# Tuning a minibinder against an algal dehydratase

The target is 4a-hydroxytetrahydrobiopterin dehydratase from the Chlorellaceae, or possibly one domain of it. The binder is a 75-residue miniprotein with two helices and long loops.

Target sequence: MCEQLSGWTVTEDGHGYLRLRQQYRMKSFLKALELCDRIAEVAEAEGHHPDVHVTGWNRLAVELWTHSRHGLTENDYIMAAKIDAIPKDDLLGGKKKKFGDI

Starting design: GSSSLSPSPPFSESVIEAVKEMIAFLENNPNKPPPDPDMGPMSPKERKKQIRKLKRRLARRQRMNARWAARLAAQ

Structure prediction before any mutation:
């Protein structure tokens, strides 16, 4: 299941419960908010919302887990796949840290 | 008794606070560029438009969270 989701990792919280985690570097704050809105639309339709964190104005971290089940369920993997399907190419930041971009 | 099977609201506190912080930055620093390249150079009128847009987006997100909480409590 996780091997089919490029860019998602399984992490452990402080209680040992597993989470799916993805991070995005956005082009801008407004673009980060656009992605938050798209994620919320998909999550509302599925009835399952991720934990979303905005830091540094343009970084999104998305965590999926099922609290009532103390870990990962099929719904978490379904949500990860639906989030991957959201068009994002024009929202995501490039590789600004590469020296070749100057 | 409340039974919470869906612990995460549609918009996390981190997202809500980030929007509030950008609004406050724009309101309190009219002579500074925002830390957002898509908001680049803005006239005072465009700045006010961005603030209004962000406030509407904040209110919508807060309403969605409130509706979610009400549905959770009713079920």
């Amino acid at each position: 299941m996780c091997e089919q989701l490029s860019g998602w990792t399984v992490t452990e919280d402080g209680h040992g419960y597993l989470r799916l985690r993805q991070q995005y570097r956005m082009k801008s704050f407004l673009k980060a908010l656009e992605l938050c809105d798209r994620i919320a639309e998909v999550a509302e339709a599925e009835g399952h919302h991720p934990d979303v964190h905005v830091t540094g104005w343009n970084r999104l971290a998305v965590e999926l887990w099922t609290h009532s089940r103390h870990g990962l369920t099929e719904n978490d993997y379904i949500m990860a796949a639906k989030i991957d399907a959201i068009p994002k190419d024009d929202l995501l930041g490039g590789k600004k840290k590469k020296f070749g971009d100057i | 008794g409340s039974s919470s099977l869906s612990p995460s609201p549609p918009f996390s506190e981190s997202v809500i606070e980030a929007v509030k912080e950008m609004i406050a930055f724009l309101e309190n620093n009219p002579n500074k560029p925002p830390p957002d390249p898509d908001m680049g150079p803005m006239s005072p009128k465009e700045r006010k438009k961005q603030i209004r847009k962000l406030k509407r987006r904040l209110a919508r997100r807060q309403r969605m969270n409130a509706r979610w909480a009400a549905r959770l409590a009713a079920q």

The binder's N-terminal loop runs past target H67, H49 and D51. Helix 1 lays V15, A18, V19 and M22 on a largely hydrophobic surface made of target F29, L33, C36, V52, V54 and W57. The middle loop meets target S28 through K31, and arginines on helix 2 form salt bridges with target D37 and E44.

Every structure and every verdict on binding here comes from computation, not from experiment. Each step makes one edit to the template, the best design so far, and is judged against it.

## The helices and the surface around target F29

Step 1. What does M22I do in helix 1, where the methionine rests against target F29 and W57?

Prediction: The modelled interaction gets weaker. Isoleucine reaches both rings, so the contacts alone do not explain the loss. A flexible, unbranched chain may simply fit between them better than a branched one.

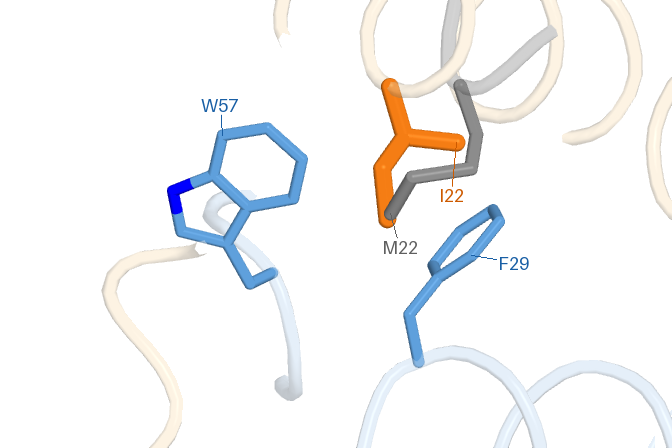
M22I beside target F29 and W57, with the old side chain in gray, the new one in orange and target residues in blue. The close-ups each come from a single predicted structure, whose polar contacts are dashed; a bond that most other predictions lack is treated as absent in the text.

Step 2. Binder D38, in the middle loop, hydrogen-bonds to target S28 and forms a salt bridge with K31. How does the longer acid of D38E fare?

Prediction: The edit is predicted to be tolerated, with no gain to keep. Glutamate lies against target K27 and S28 but makes neither polar bond. Binder D36 leaves target F29 and M39 leaves L30, while binder L54 reaches F29, which may offset the losses.

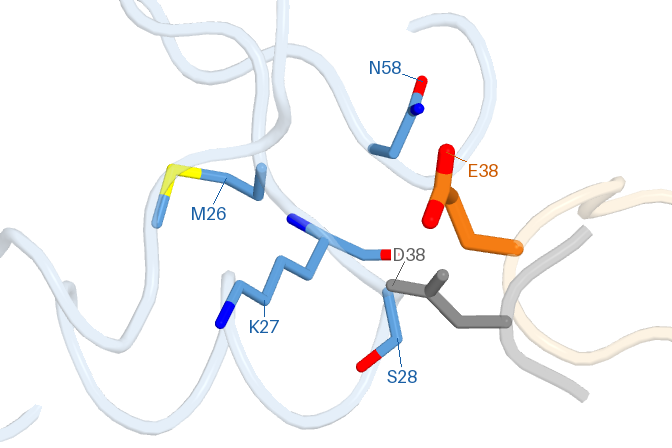
D38E near target K27 and S28, with the old binder laid onto the new pose.

Step 3. What happens with A18E, at a helix 1 alanine nestled against target F29 and V54?

Prediction: This design is expected to be a weaker binder. Glutamate touches the same residues, but binder S14 loses its contact with target H53 and its hydrogen bond to the V54 backbone. A long, charged side chain probably suits this tight, greasy spot poorly.

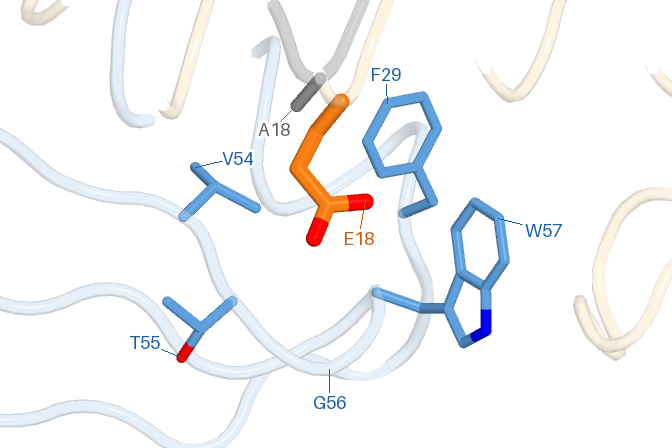
A18E among target F29, V54 and W57.

Step 4. In helix 2, binder R61 forms a salt bridge with target D37. What comes of R61P?

Prediction: The edit is computed to be unfavorable. Proline makes no lasting target contact, and the middle loop changes too: binder D36 comes off target S28 and F29, and D38 touches K27 but loses its hydrogen bond to S28. Proline offers D37 nothing and may also distort the helix.

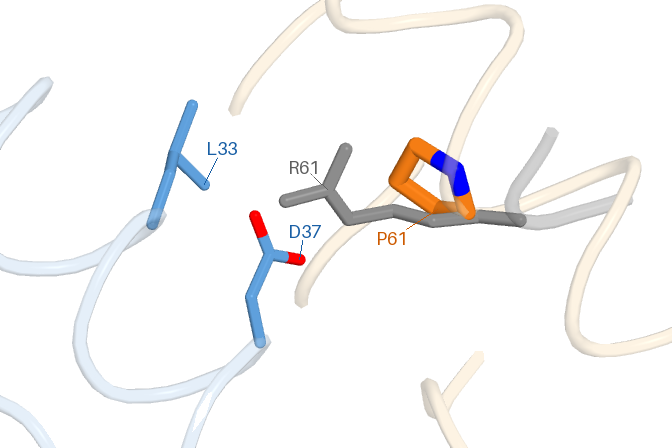
R61P beside target L33 and D37.

Step 5. How does A18G go, removing the methyl group that touches target F29 and V54?

Prediction: It is inferior by the score. Glycine only grazes target F29 and W57, and binder S14 slips off H53. Together with step 3, this suggests a site that needs a small nonpolar filling. Glycine also tends to loosen helices.

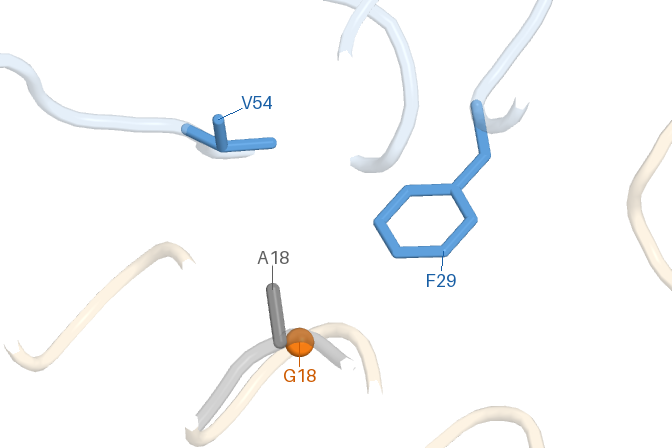
A18G beside target F29 and V54.

Step 6. Binder M22 contacts the aromatic rings of target F29 and W57. What if M22W puts another aromatic there?

Prediction: The edit is predicted to be damaging. Tryptophan keeps target F29 but loses W57. Binder D36 gives up its packing and hydrogen bond with F29, and binder R57 loses its salt bridge to D37. As with isoleucine, shape seems to matter beyond hydrophobicity, and methionine stays.

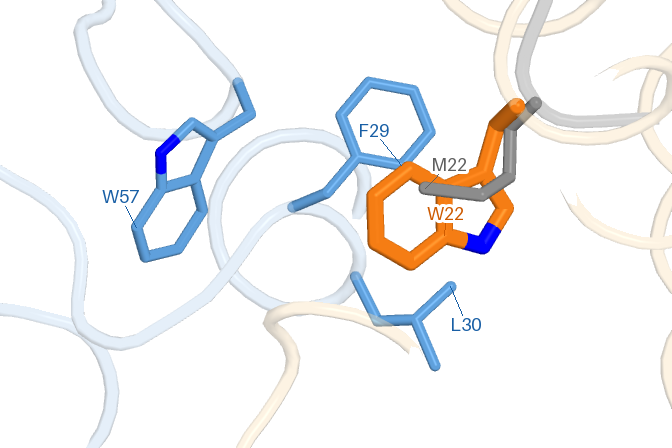
M22W among target F29, L30 and W57.

## The binder's loops

Step 7. Near the N-terminus, binder P7 leans on target H67. Where does P7N leave the design?

Prediction: The modelled interaction is essentially unchanged, and the template keeps proline. Asparagine has no steady partner on the target, which suggests that the H67 contact contributes little.

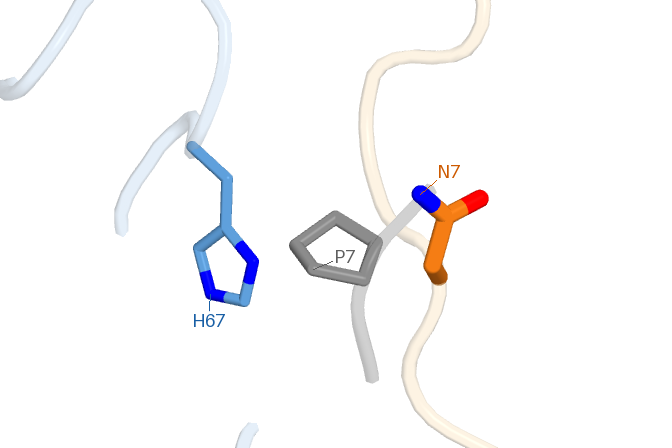
P7N beside target H67.

Step 8. What does L5I do at a loop position with no persistent target contact?

Prediction: The two designs are about level by the score, so leucine remains. Isoleucine also stays clear of the target, and exchanging similar side chains there probably gives the interface little to respond to.

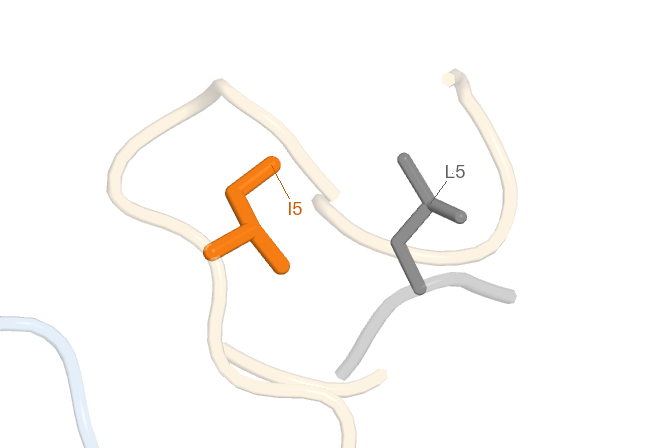
L5I with the old binder laid onto the new pose and no target residue close enough to draw.

Step 9. Binder D36 sits against target S28 and F29 and hydrogen-bonds to the backbone of F29 and L30, at the start of a target helix. What is the effect of D36H?

Prediction: A weaker binder is expected. Histidine turns to target W57, and binder D38 loses its hold on S28 and K31, although binder L54 gains F29. Aspartate is well suited to the exposed backbone NH groups at a helix start, and a bulky ring probably cannot take its place.

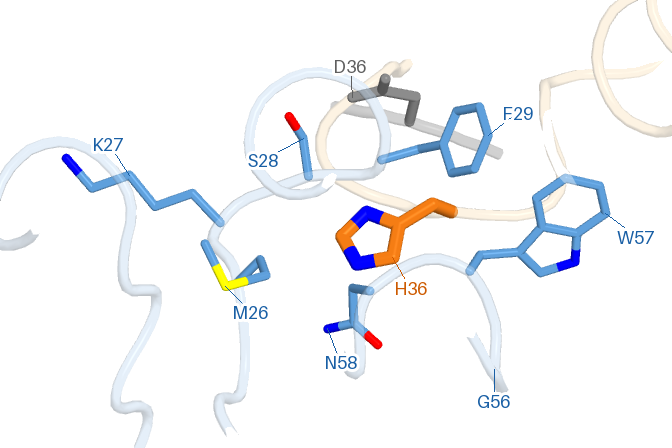
D36H near target S28, F29 and W57.

Step 10. And D36S, replacing the same backbone-binding aspartate with a small hydroxyl side chain?

Prediction: This edit is computed to be neutral and is not carried forward. Serine only brushes target S28, binder D38 loses its polar bonds, and binder M39 leaves L30. In exchange, the backbone of binder P35 hydrogen-bonds to target W57, and binder L54 meets F29. Aspartate is thus not essential: a small residue may let the loop resettle in a way histidine does not.

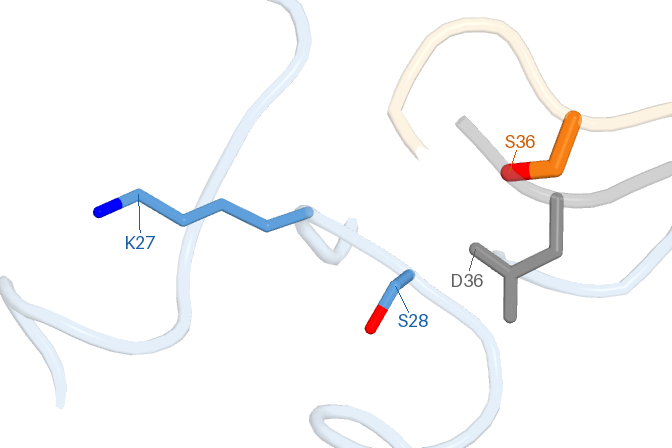
D36S near target K27 and S28, with the old binder laid onto the new pose.

## Helix 2 and the N-terminal loop

Step 11. Late in helix 2, binder R71 forms a salt bridge with target E44. What does R71K change?

Prediction: The swap is predicted to be tolerated, and the template retains arginine. Lysine makes the same salt bridge, so either positive side chain appears to serve.

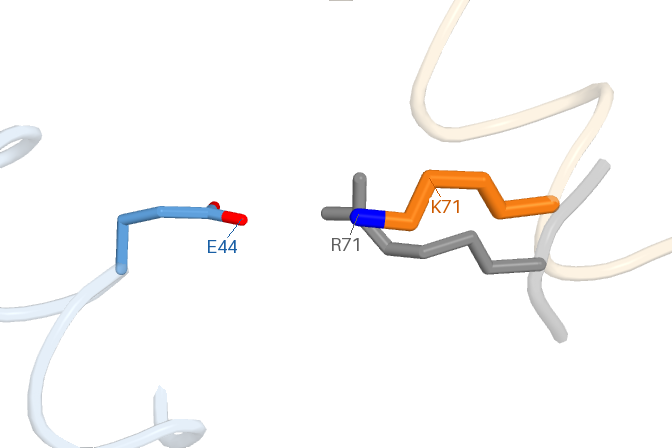
R71K beside target E44.

Step 12. Binder S8 touches target H49 and hydrogen-bonds to D51. What follows when S8T adds a methyl group?

Prediction: The modelled interaction gets stronger, and S8T enters the template. Threonine packs against target H49 and D51, without the hydrogen bond. Binder W68, on helix 2, now rests on target E44, G47 and H49. The branched side chain may steady the loop and help W68 settle, outweighing the lost bond.

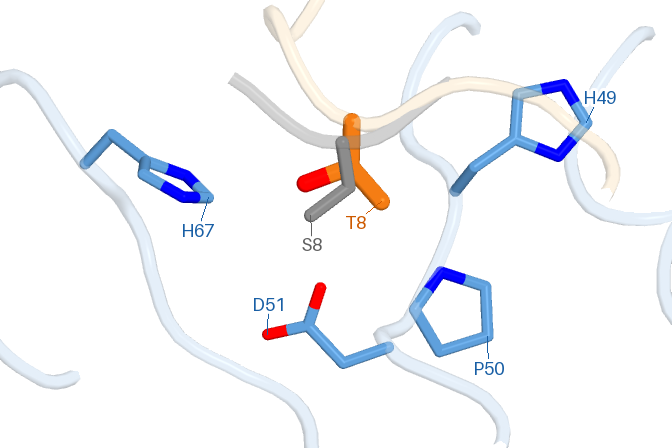
S8T among target H49, P50, D51 and H67.

Step 13. In this template, binder L5 lightly brushes target G47. How does L5K fare?

Prediction: It is computed to be unfavorable. Lysine finds no stable contact. Binder S6 replaces P7 at target H67, and binder W68 loses E44 and G47. Since isoleucine was tolerated on the earlier template, a hydrophobic residue here may help organize the loop and W68 indirectly.

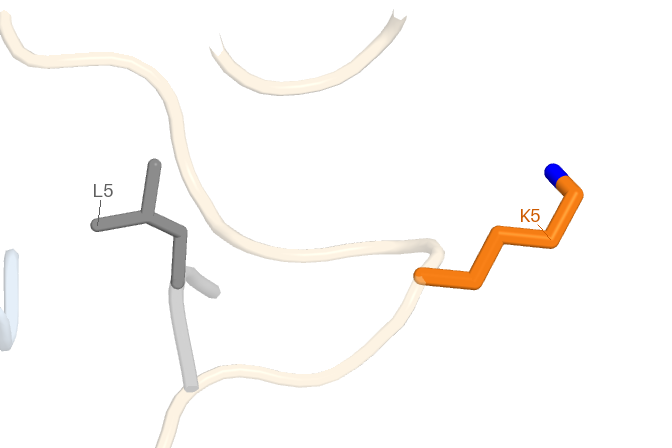
L5K with the old binder laid onto the new pose and no target residue near enough to show.

Step 14. What happens when R61Y puts a tyrosine in place of the arginine salt-bridged to target D37?

Prediction: The design is superior by the score and becomes the template, carrying both S8T and R61Y. Tyrosine hydrogen-bonds to D37 and lies against it, while neighboring binder R60 takes up a salt bridge to the same acid. The likely gain is added packing with the charge pairing preserved. Unlike proline, tyrosine can both engage D37 and fit within a helix.

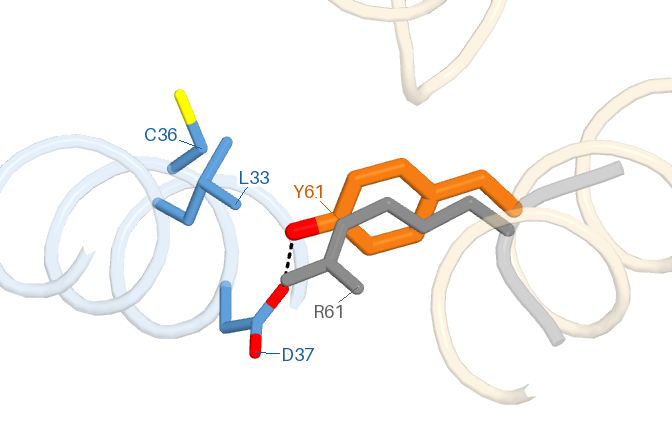
R61Y beside target L33, C36 and D37.

Step 15. Binder Q50, in helix 2, makes only glancing contact with target L30. What does Q50M do?

Prediction: Modelled binding stays about where it was, so glutamine remains. Methionine does pack against L30, a reasonable hydrophobic match, but the contact may be too peripheral to matter.

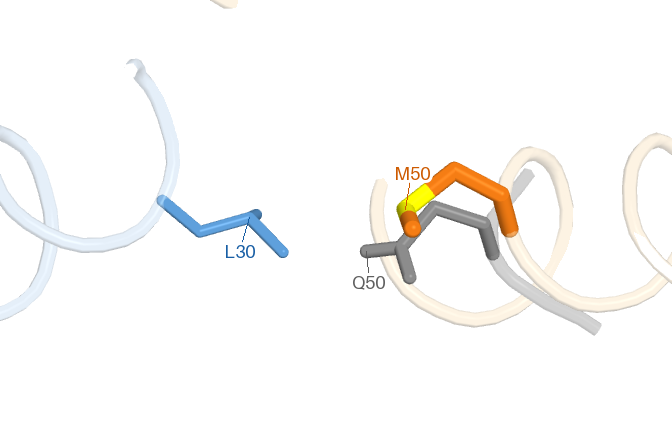
Q50M beside target L30.

Step 16. Binder P9 skims target H49 and P50. What is the result of P9H?

Prediction: The edit is predicted to be damaging and is dropped. Histidine just grazes target P50, and binder T8 loses H49. Proline's contribution is probably its rigidity, which would hold the neighboring threonine in place.

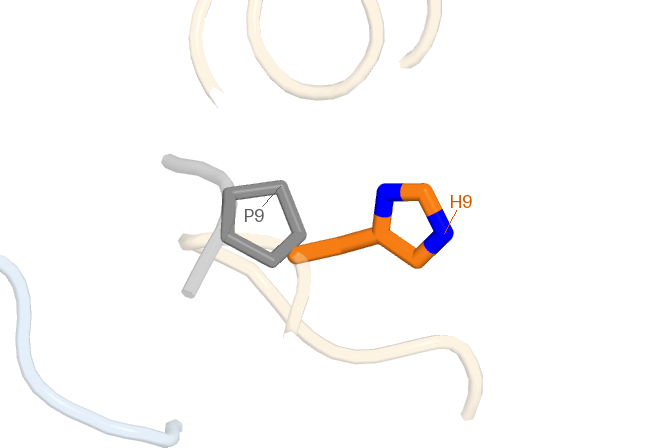
P9H, with no target residue close enough to draw.

## The whole interface

The best design is the one from step 14, with S8T and R61Y. It is far superior to the start by the score, and its interface is predicted with confidence.

Final design: GSSSLSPTPPFSESVIEAVKEMIAFLENNPNKPPPDPDMGPMSPKERKKQIRKLKRRLARYQRMNARWAARLAAQ

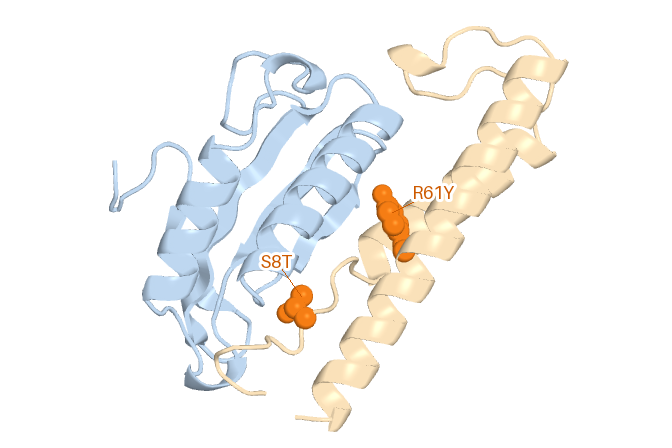
The final complex, with the target in pale blue, the binder in pale orange and the side chains that differ from the start as orange spheres.

At the center, the predictions favor closely fitted nonpolar side chains against target F29, V54 and W57: a small alanine at binder position 18 and a flexible methionine at 22. Avoid charge or an empty space at 18, and branched or bulky replacements at 22. Binder F11, V15 and V19 extend this surface, though they were never varied.

Along the target helix, the predictions favor meeting D37 with tyrosine at 61, flanked by binder R57 and R60, and they disfavor proline at 61. Target E44 accepts either arginine or lysine at 71. The middle loop is more forgiving, accepting either acid at 38 and a small polar residue at 36, but not histidine there.

Around target H49, the predictions favor threonine at 8 and proline at 9, with binder W68 packed nearby. Position 5 is better kept hydrophobic than made a lysine. Both it and P9 hardly touch the target, yet appear to support the residues that do.